# Reading a minibinder interface, side chain by side chain

Our target is a DUF1492 domain-containing protein.

Target sequence: MNLIDIKKRLKRLPYVNIKIKSLHHEIISLRSGTVKGQSFDGMPKSPTNDNRTEDMNIKVVDKINEIYQKIEREYQEQDDLIKAIESLSDPIQNIVMRLLYIDGLQWDEVQRRLNCSSATIQRARDKAIQEITDTFDNKESK

Starting minibinder: SDEERREELERQIEEAIRKMDAIRNKKKAELENSDDEDDQSEYELLKDIRALMMENYERAKKTGDYADALYIIETLLKLVIEDFVLGDENQ

The two are predicted to dock like this:
């Protein structure tokens, strides 16, 4: 994986994290509808729900499971990049990359939290991206 | 009232989507003058982000939970503004 591919993945990473949050909200929304229509604890709330209500609950559970699988795939696709960021040995590079790309903070907020100039953050980011790229290139060579 | 709060949240979501559309249309116009692969990739990202905004808005219409949708949509818009409007200041 080359430098251009790493930069593209990093640019997308904060948006992927927000997508995952949106998928969690979808699950919560679906569970609210399921609780209202059917008890799932083994204790009936309604003595008899007809086949349509039970079929609808099965479809909702299937949808929830599908969403969990999407969330798991998103995490798996980002796992090596997140681990590379977390493995950065330089504390400044590590913190800058986590705040920018994992937490998705704006540049001004990163500057305020770290009490660093924009130039310092740019240097740390550039060095970190090169370090990560070198790590992925070394995997290729054995 | 609850309906007035819902309508206000809806207005804020629609305003955020209008701002997103303005940014996307500007990027589309830039593609007409550029063969840059990065410009095309950025336009595709903006399309994906807008689709995610709309998914959240449509879910809010079905569930009534406009606050969660607004949070997601505004968070996406903040990142888009930083990346595509204010990007030169971060270089």
């Amino acid at each position: 994986m080359n430098l251009i591919d790493i930069k593209k993945r990093l640019k997308r990473l904060p948006y992927v994290n927000i997508k995952i949050k949106s998928l969690h909200h979808e699950i919560i929304s679906l569970r609210s509808g399921t609780v209202k229509g059917q008890s799932f604890d083994g204790m009936p709330k309604s003595p008899t729900n007809d086949n349509r209500t039970e079929d609808m609950n099965i479809k909702v559970v299937d949808k929830i499971n599908e969403i969990y699988q999407k969330i798991e795939r998103e995490y798996q696709e980002q796992d090596d990049l997140i681990k590379a960021i977390e493995s950065l040995s330089d504390p400044i590079q590590n913190i800058v990359m986590r705040l920018l790309y994992i937490d998705g903070l704006q540049w001004d907020e990163v500057q305020r939290r770290l009490n660093c100039s924009s130039a310092t953050i740019q240097r740390a980011r550039d060095k970190a991206i090169q370090e990560i790229t070198d790590t992925f290139d070394n995997k290729e060579s054995k | 009232s609850d309906e007035e709060r819902r309508e206000e949240l809806e207005r804020q979501i629609e305003e955020a989507i209008r701002k997103m559309d303005a940014i996307r249309n500007k990027k589309k116009a830039e593609l007409e003058n550029s063969d840059d692969e990065d410009d095309q990739s950025e336009y595709e990202l903006l399309k994906d982000i807008r689709a995610l905004m709309m998914e959240n808005y449509e879910r809010a219409k079905k569930t009534g939970d406009y606050a969660d949708a607004l949070y997601i949509i505004e968070t996406l818009l903040k990142l888009v503004i930083e990346d595509f409007v204010l990007g030169d200041e971060n270089q």

Every structure and binding outcome here is computed rather than measured.

## Helix 2 and the target's N-terminal lysines

We begin with E42K, on the binder's second helix, where E42 forms a salt bridge with target K11. Predicted binding is reduced. The new lysine finds no lasting partner, and has probably turned an attraction into a repulsion. The starting design remains the parent, our name for the best design so far, on which each round builds.

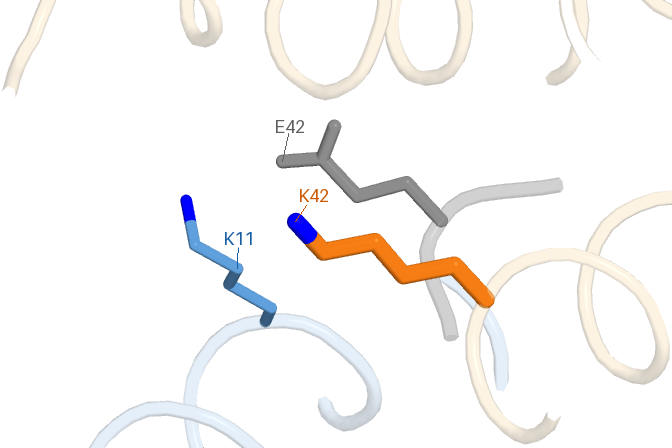
E42K beside target K11, with the old side chain in gray, the new one in orange and the target in blue. Only one of the repeated predictions is pictured each time, with dashes for its possible hydrogen bonds; the text goes by what most predictions agree on, which may be fewer bonds.

Next come two substitutions together, D38L on helix 2 and Y71D on helix 3. D38 only grazes target K8, and Y71 only grazes target K21. The pair improves predicted binding, and both go forward. L38 now packs against target I4 and K7, while D71 forms a salt bridge with K21. Binder S41 also settles against K8, and E42 against K11. Better nonpolar packing and a new charge pair could each help, but we cannot divide the credit.

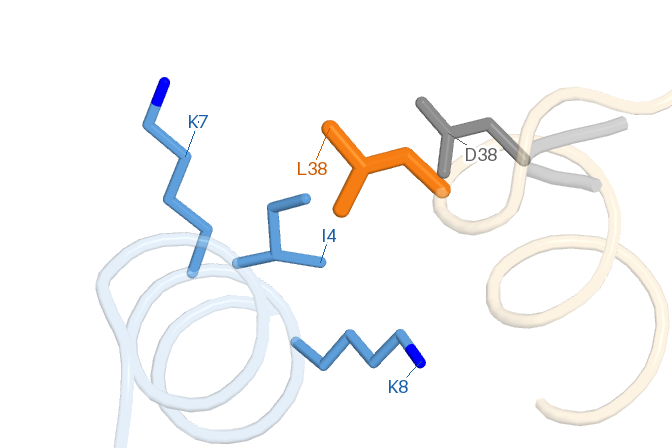
D38L with target I4, K7 and K8.

## Helix 3 along the target's long helix

Now take D68F, where the binder's aspartate rests against target H25. Predicted binding is improved, and this becomes the parent. The phenylalanine reaches across target K21, S22 and H25, and binder D65 gains a hydrogen bond to H25, although I72 and L79 each give up some packing. An aromatic ring likely covers this stretch of helix better than a short, charged side chain.

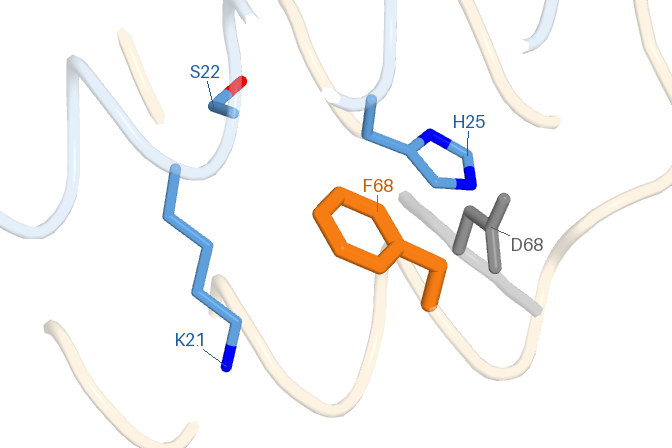
D68F with target K21, S22 and H25.

Farther along helix 3, V80A shortens a valine that has no consistent contact with the target. Predicted binding is essentially unchanged. Alanine makes no lasting contact either, so there seems to have been little to lose. We keep valine.

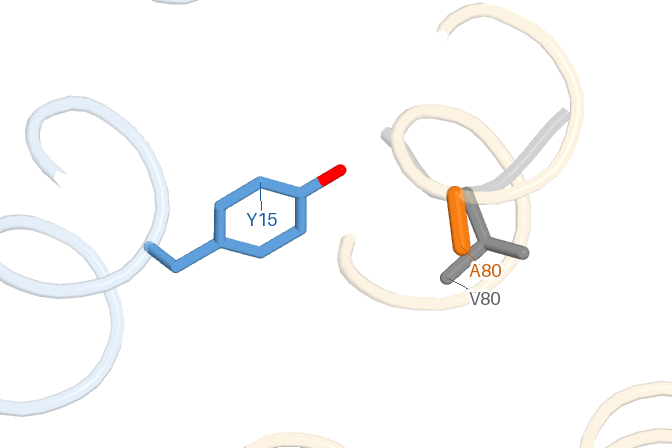
V80A near target Y15.

## Opposite target K8

Back on helix 2, S41A removes the hydroxyl from a serine lying against target K8. This reduces predicted binding, so serine stays. Alanine still touches K8, but that lysine loses its contact with binder L38 and gains one with E37. Perhaps a polar side chain is a better neighbor for the charged lysine.

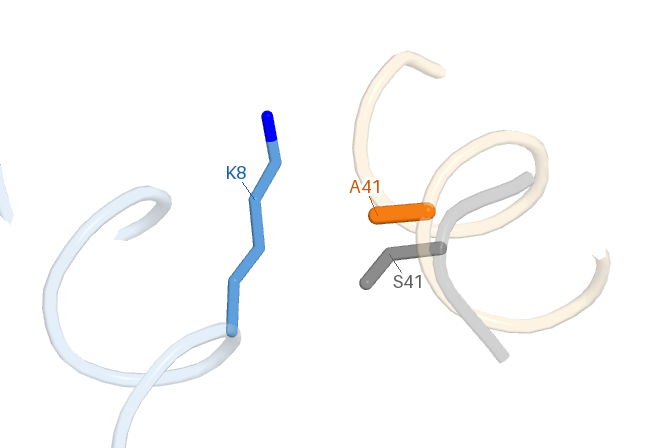
S41A with target K8.

At the same position, S41D puts a negative charge where serine meets K8. Predicted binding holds about level, and the parent stands. Aspartate packs against K8 without forming a salt bridge. Binder E37 again meets K8, this time with L38 still in contact. Both rounds fit a preference for polarity here, with no evident reward for charge.

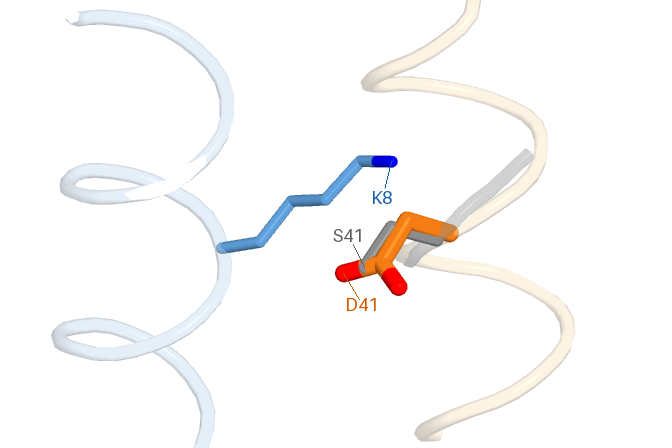
S41D with target K8.

## Polar contacts from target K11 to E26

D83S, near the end of helix 3, replaces an aspartate that leans on target K11. There is no real change in predicted binding, and we keep D83. The serine variant reaches K11 through a hydrogen bond involving the backbone, which suggests that the negative charge is dispensable.

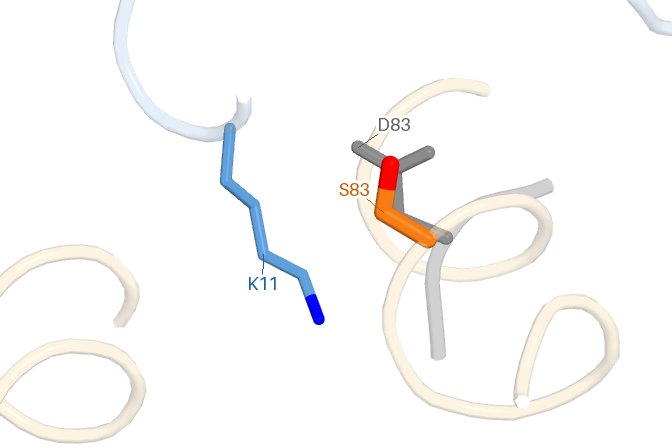
D83S with target K11.

On helix 2 we try R59N. The arginine hydrogen-bonds to target S22 and forms a salt bridge with target E26. Predicted binding comes out about the same. Asparagine loses those bonds and merely brushes E26, so the contacts do not explain the result. The parent retains R59.

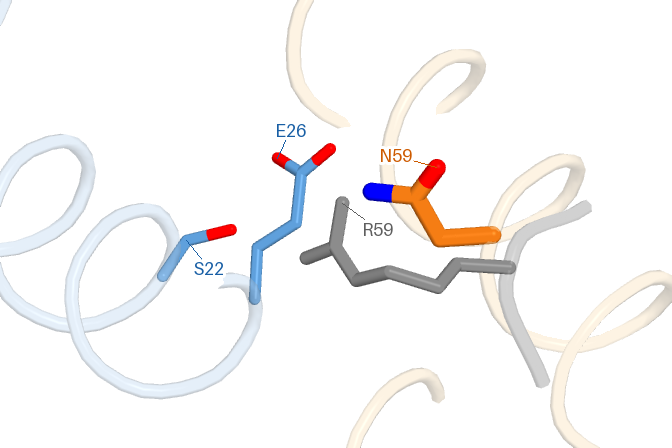
R59N with target S22 and E26.

The next round combines D48K and D83Y. On helix 2, D48 forms a salt bridge with target R12 and touches Y15, while D83 lies against target K11. Predicted binding is sharply reduced, and neither substitution is kept. The variant cannot be placed reliably on the target, so we have no new contacts to read. Lysine might repel R12, or tyrosine might crowd its surroundings; this round cannot separate the two.

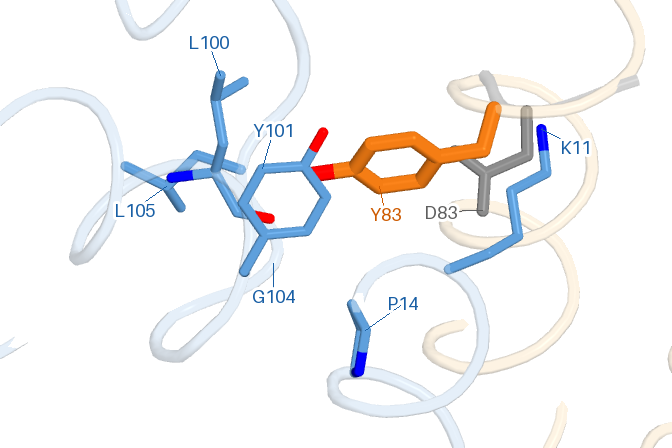
D83Y laid onto the parent's pose, with target K11, P14, L100, Y101, G104 and L105.

D48S changes only the aspartate that meets target R12 and Y15. Predicted binding again falls steeply, with no dependable bound structure, so D48 stays. Serine is small, polar and neutral, which makes crowding or repulsion unlikely. The simplest inference is that the salt bridge to R12 matters a great deal.

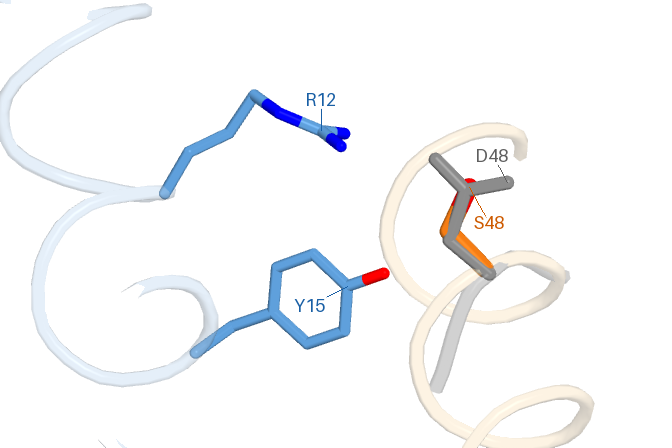
D48S laid onto the parent's pose, with target R12 and Y15.

With D83N, the aspartate beside target K11 becomes an amide of similar shape. This leaves predicted binding about where it was, and the parent stays. As with serine, a backbone hydrogen bond links the position to K11. So two aspartates on one binder behave very differently: the charge appears optional at 83 and important at 48.

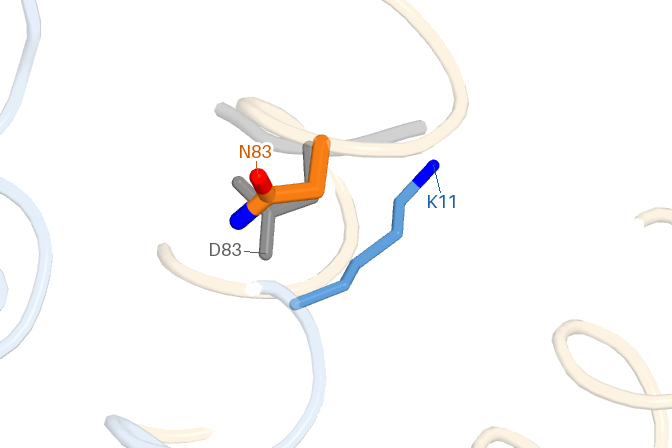
D83N with target K11.

## Around target Y15 and I18

I72L moves the branch point of a helix 3 side chain nestled against target I18 and K21. Predicted binding is effectively unchanged. Leucine holds on to I18 and trades K21 for S22, so either hydrophobic shape seems to serve. We continue with isoleucine.

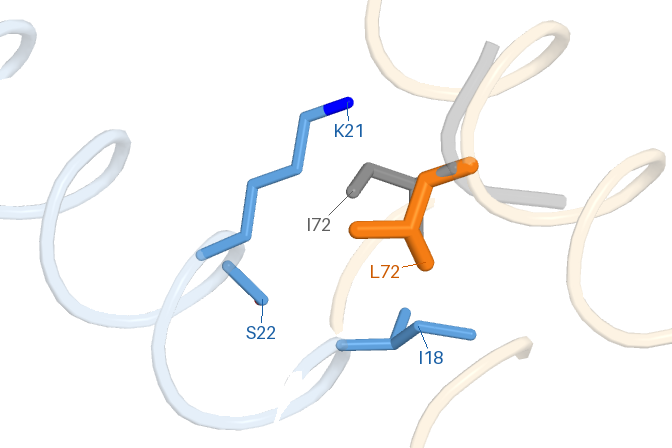
I72L with target I18, K21 and S22.

Now consider D48M with K78Q. D48 pairs with target R12 beside Y15, and K78, on helix 3, just skims target Q106. We see a large reduction in predicted binding, and both are set aside. No trustworthy pose emerges. K78Q is not tested alone, but methionine cannot form the salt bridge, and every variant lacking D48 has fared much worse than its parent.

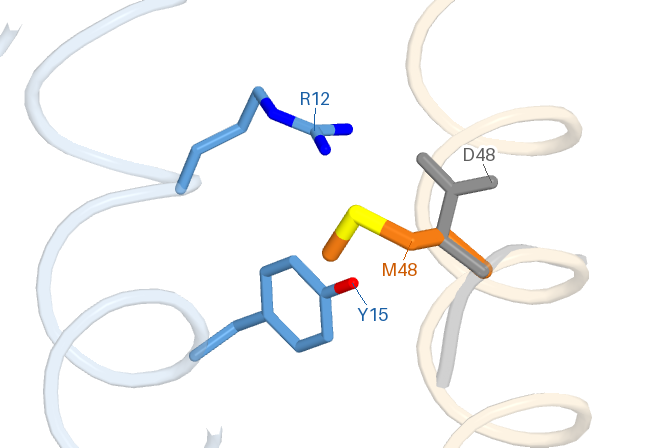
D48M laid onto the parent's pose, with target R12 and Y15.

## The target's G104 to Q106 loop

E82R reverses a charge on helix 3. The glutamate lies against target Q106 and W107 and hydrogen-bonds to the W107 backbone. Predicted binding improves, making this the new parent. Arginine still touches Q106, but now hydrogen-bonds to the backbone of target L100 and L105. Nearby, binder K78 packs against Q106 and L79 against G104, while L38 and D83 lose packing with target K8 and K11, respectively. The likely advantage is that arginine can donate hydrogen bonds to backbone carbonyls, which glutamate cannot.

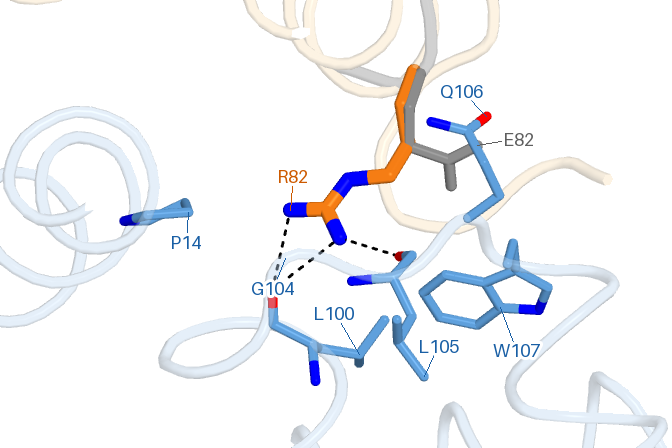
E82R with target P14, L100, G104, L105, Q106 and W107.

## Both helices at target Y15

I49E and L79H alter both binder helices at once. I49 rests on target Y15, and L79 touches target P14, Y15 and G104, with a backbone hydrogen bond to Y15. Predicted binding is greatly reduced, and we keep the parent. The bound arrangement is too uncertain to interpret. Charged or polar groups probably suit this nonpolar packing poorly, though we cannot blame either substitution alone.

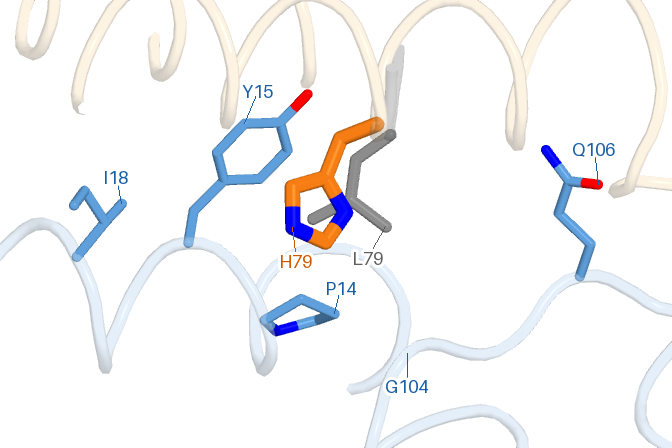
L79H laid onto the parent's pose, with target P14, Y15, I18, G104 and Q106.

I49L and V80M replace two residues that both touch target Y15 in the current parent. Predicted binding shows little change, so neither is carried forward. Leucine and methionine both maintain the packing against Y15, suggesting that this patch accepts different shapes when they stay hydrophobic.

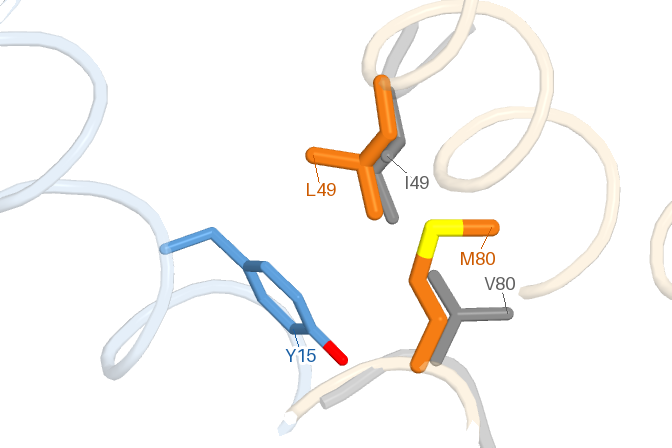
V80M and I49L with target Y15.

## The whole interface

The best design in the series carries D38L, D68F, Y71D and E82R. Its predicted binding is greatly improved over the start, and its interface is modelled with confidence.

Its sequence: SDEERREELERQIEEAIRKMDAIRNKKKAELENSDDELDQSEYELLKDIRALMMENYERAKKTGDYAFALDIIETLLKLVIRDFVLGDENQ

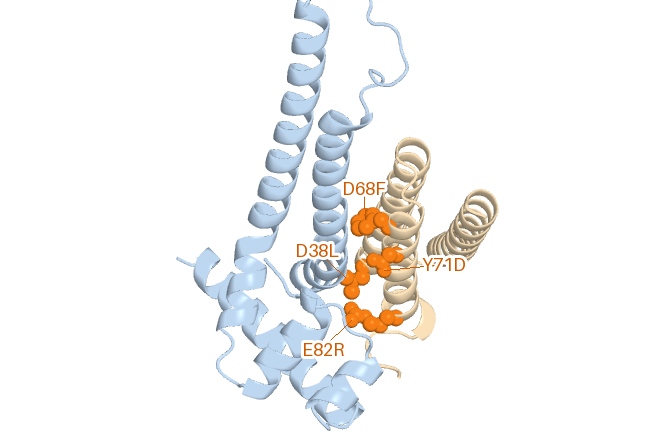
The final complex, with the target in pale blue, the binder in pale orange and the side chains that differ from the start as orange spheres.

So what does this target want from a binder? Along helix 2, the predictions favor acidic side chains facing its positive charges: E42 opposite K11 and, above all, D48 opposite R12. They also favor a small polar residue at binder position 41, beside target K8.

In the middle, binder L45, I49, I72, L76 and L79 make a hydrophobic surface for target Y15 and I18, and the conservative swaps tried at 49 and 72 are tolerated. Around that center, the predictions favor an aromatic ring at 68 against target H25, and arginine at 82 to reach the backbone of target L100 and L105. Leucine at 38 and aspartate at 71 are favored as a pair. Binder positions 59, 80 and 83 look more forgiving, although tyrosine at 83 remains unresolved.

The predictions argue against reversing the charge at 42, putting alanine at 41, giving up the aspartate at 48, or making 49 and 79 polar together.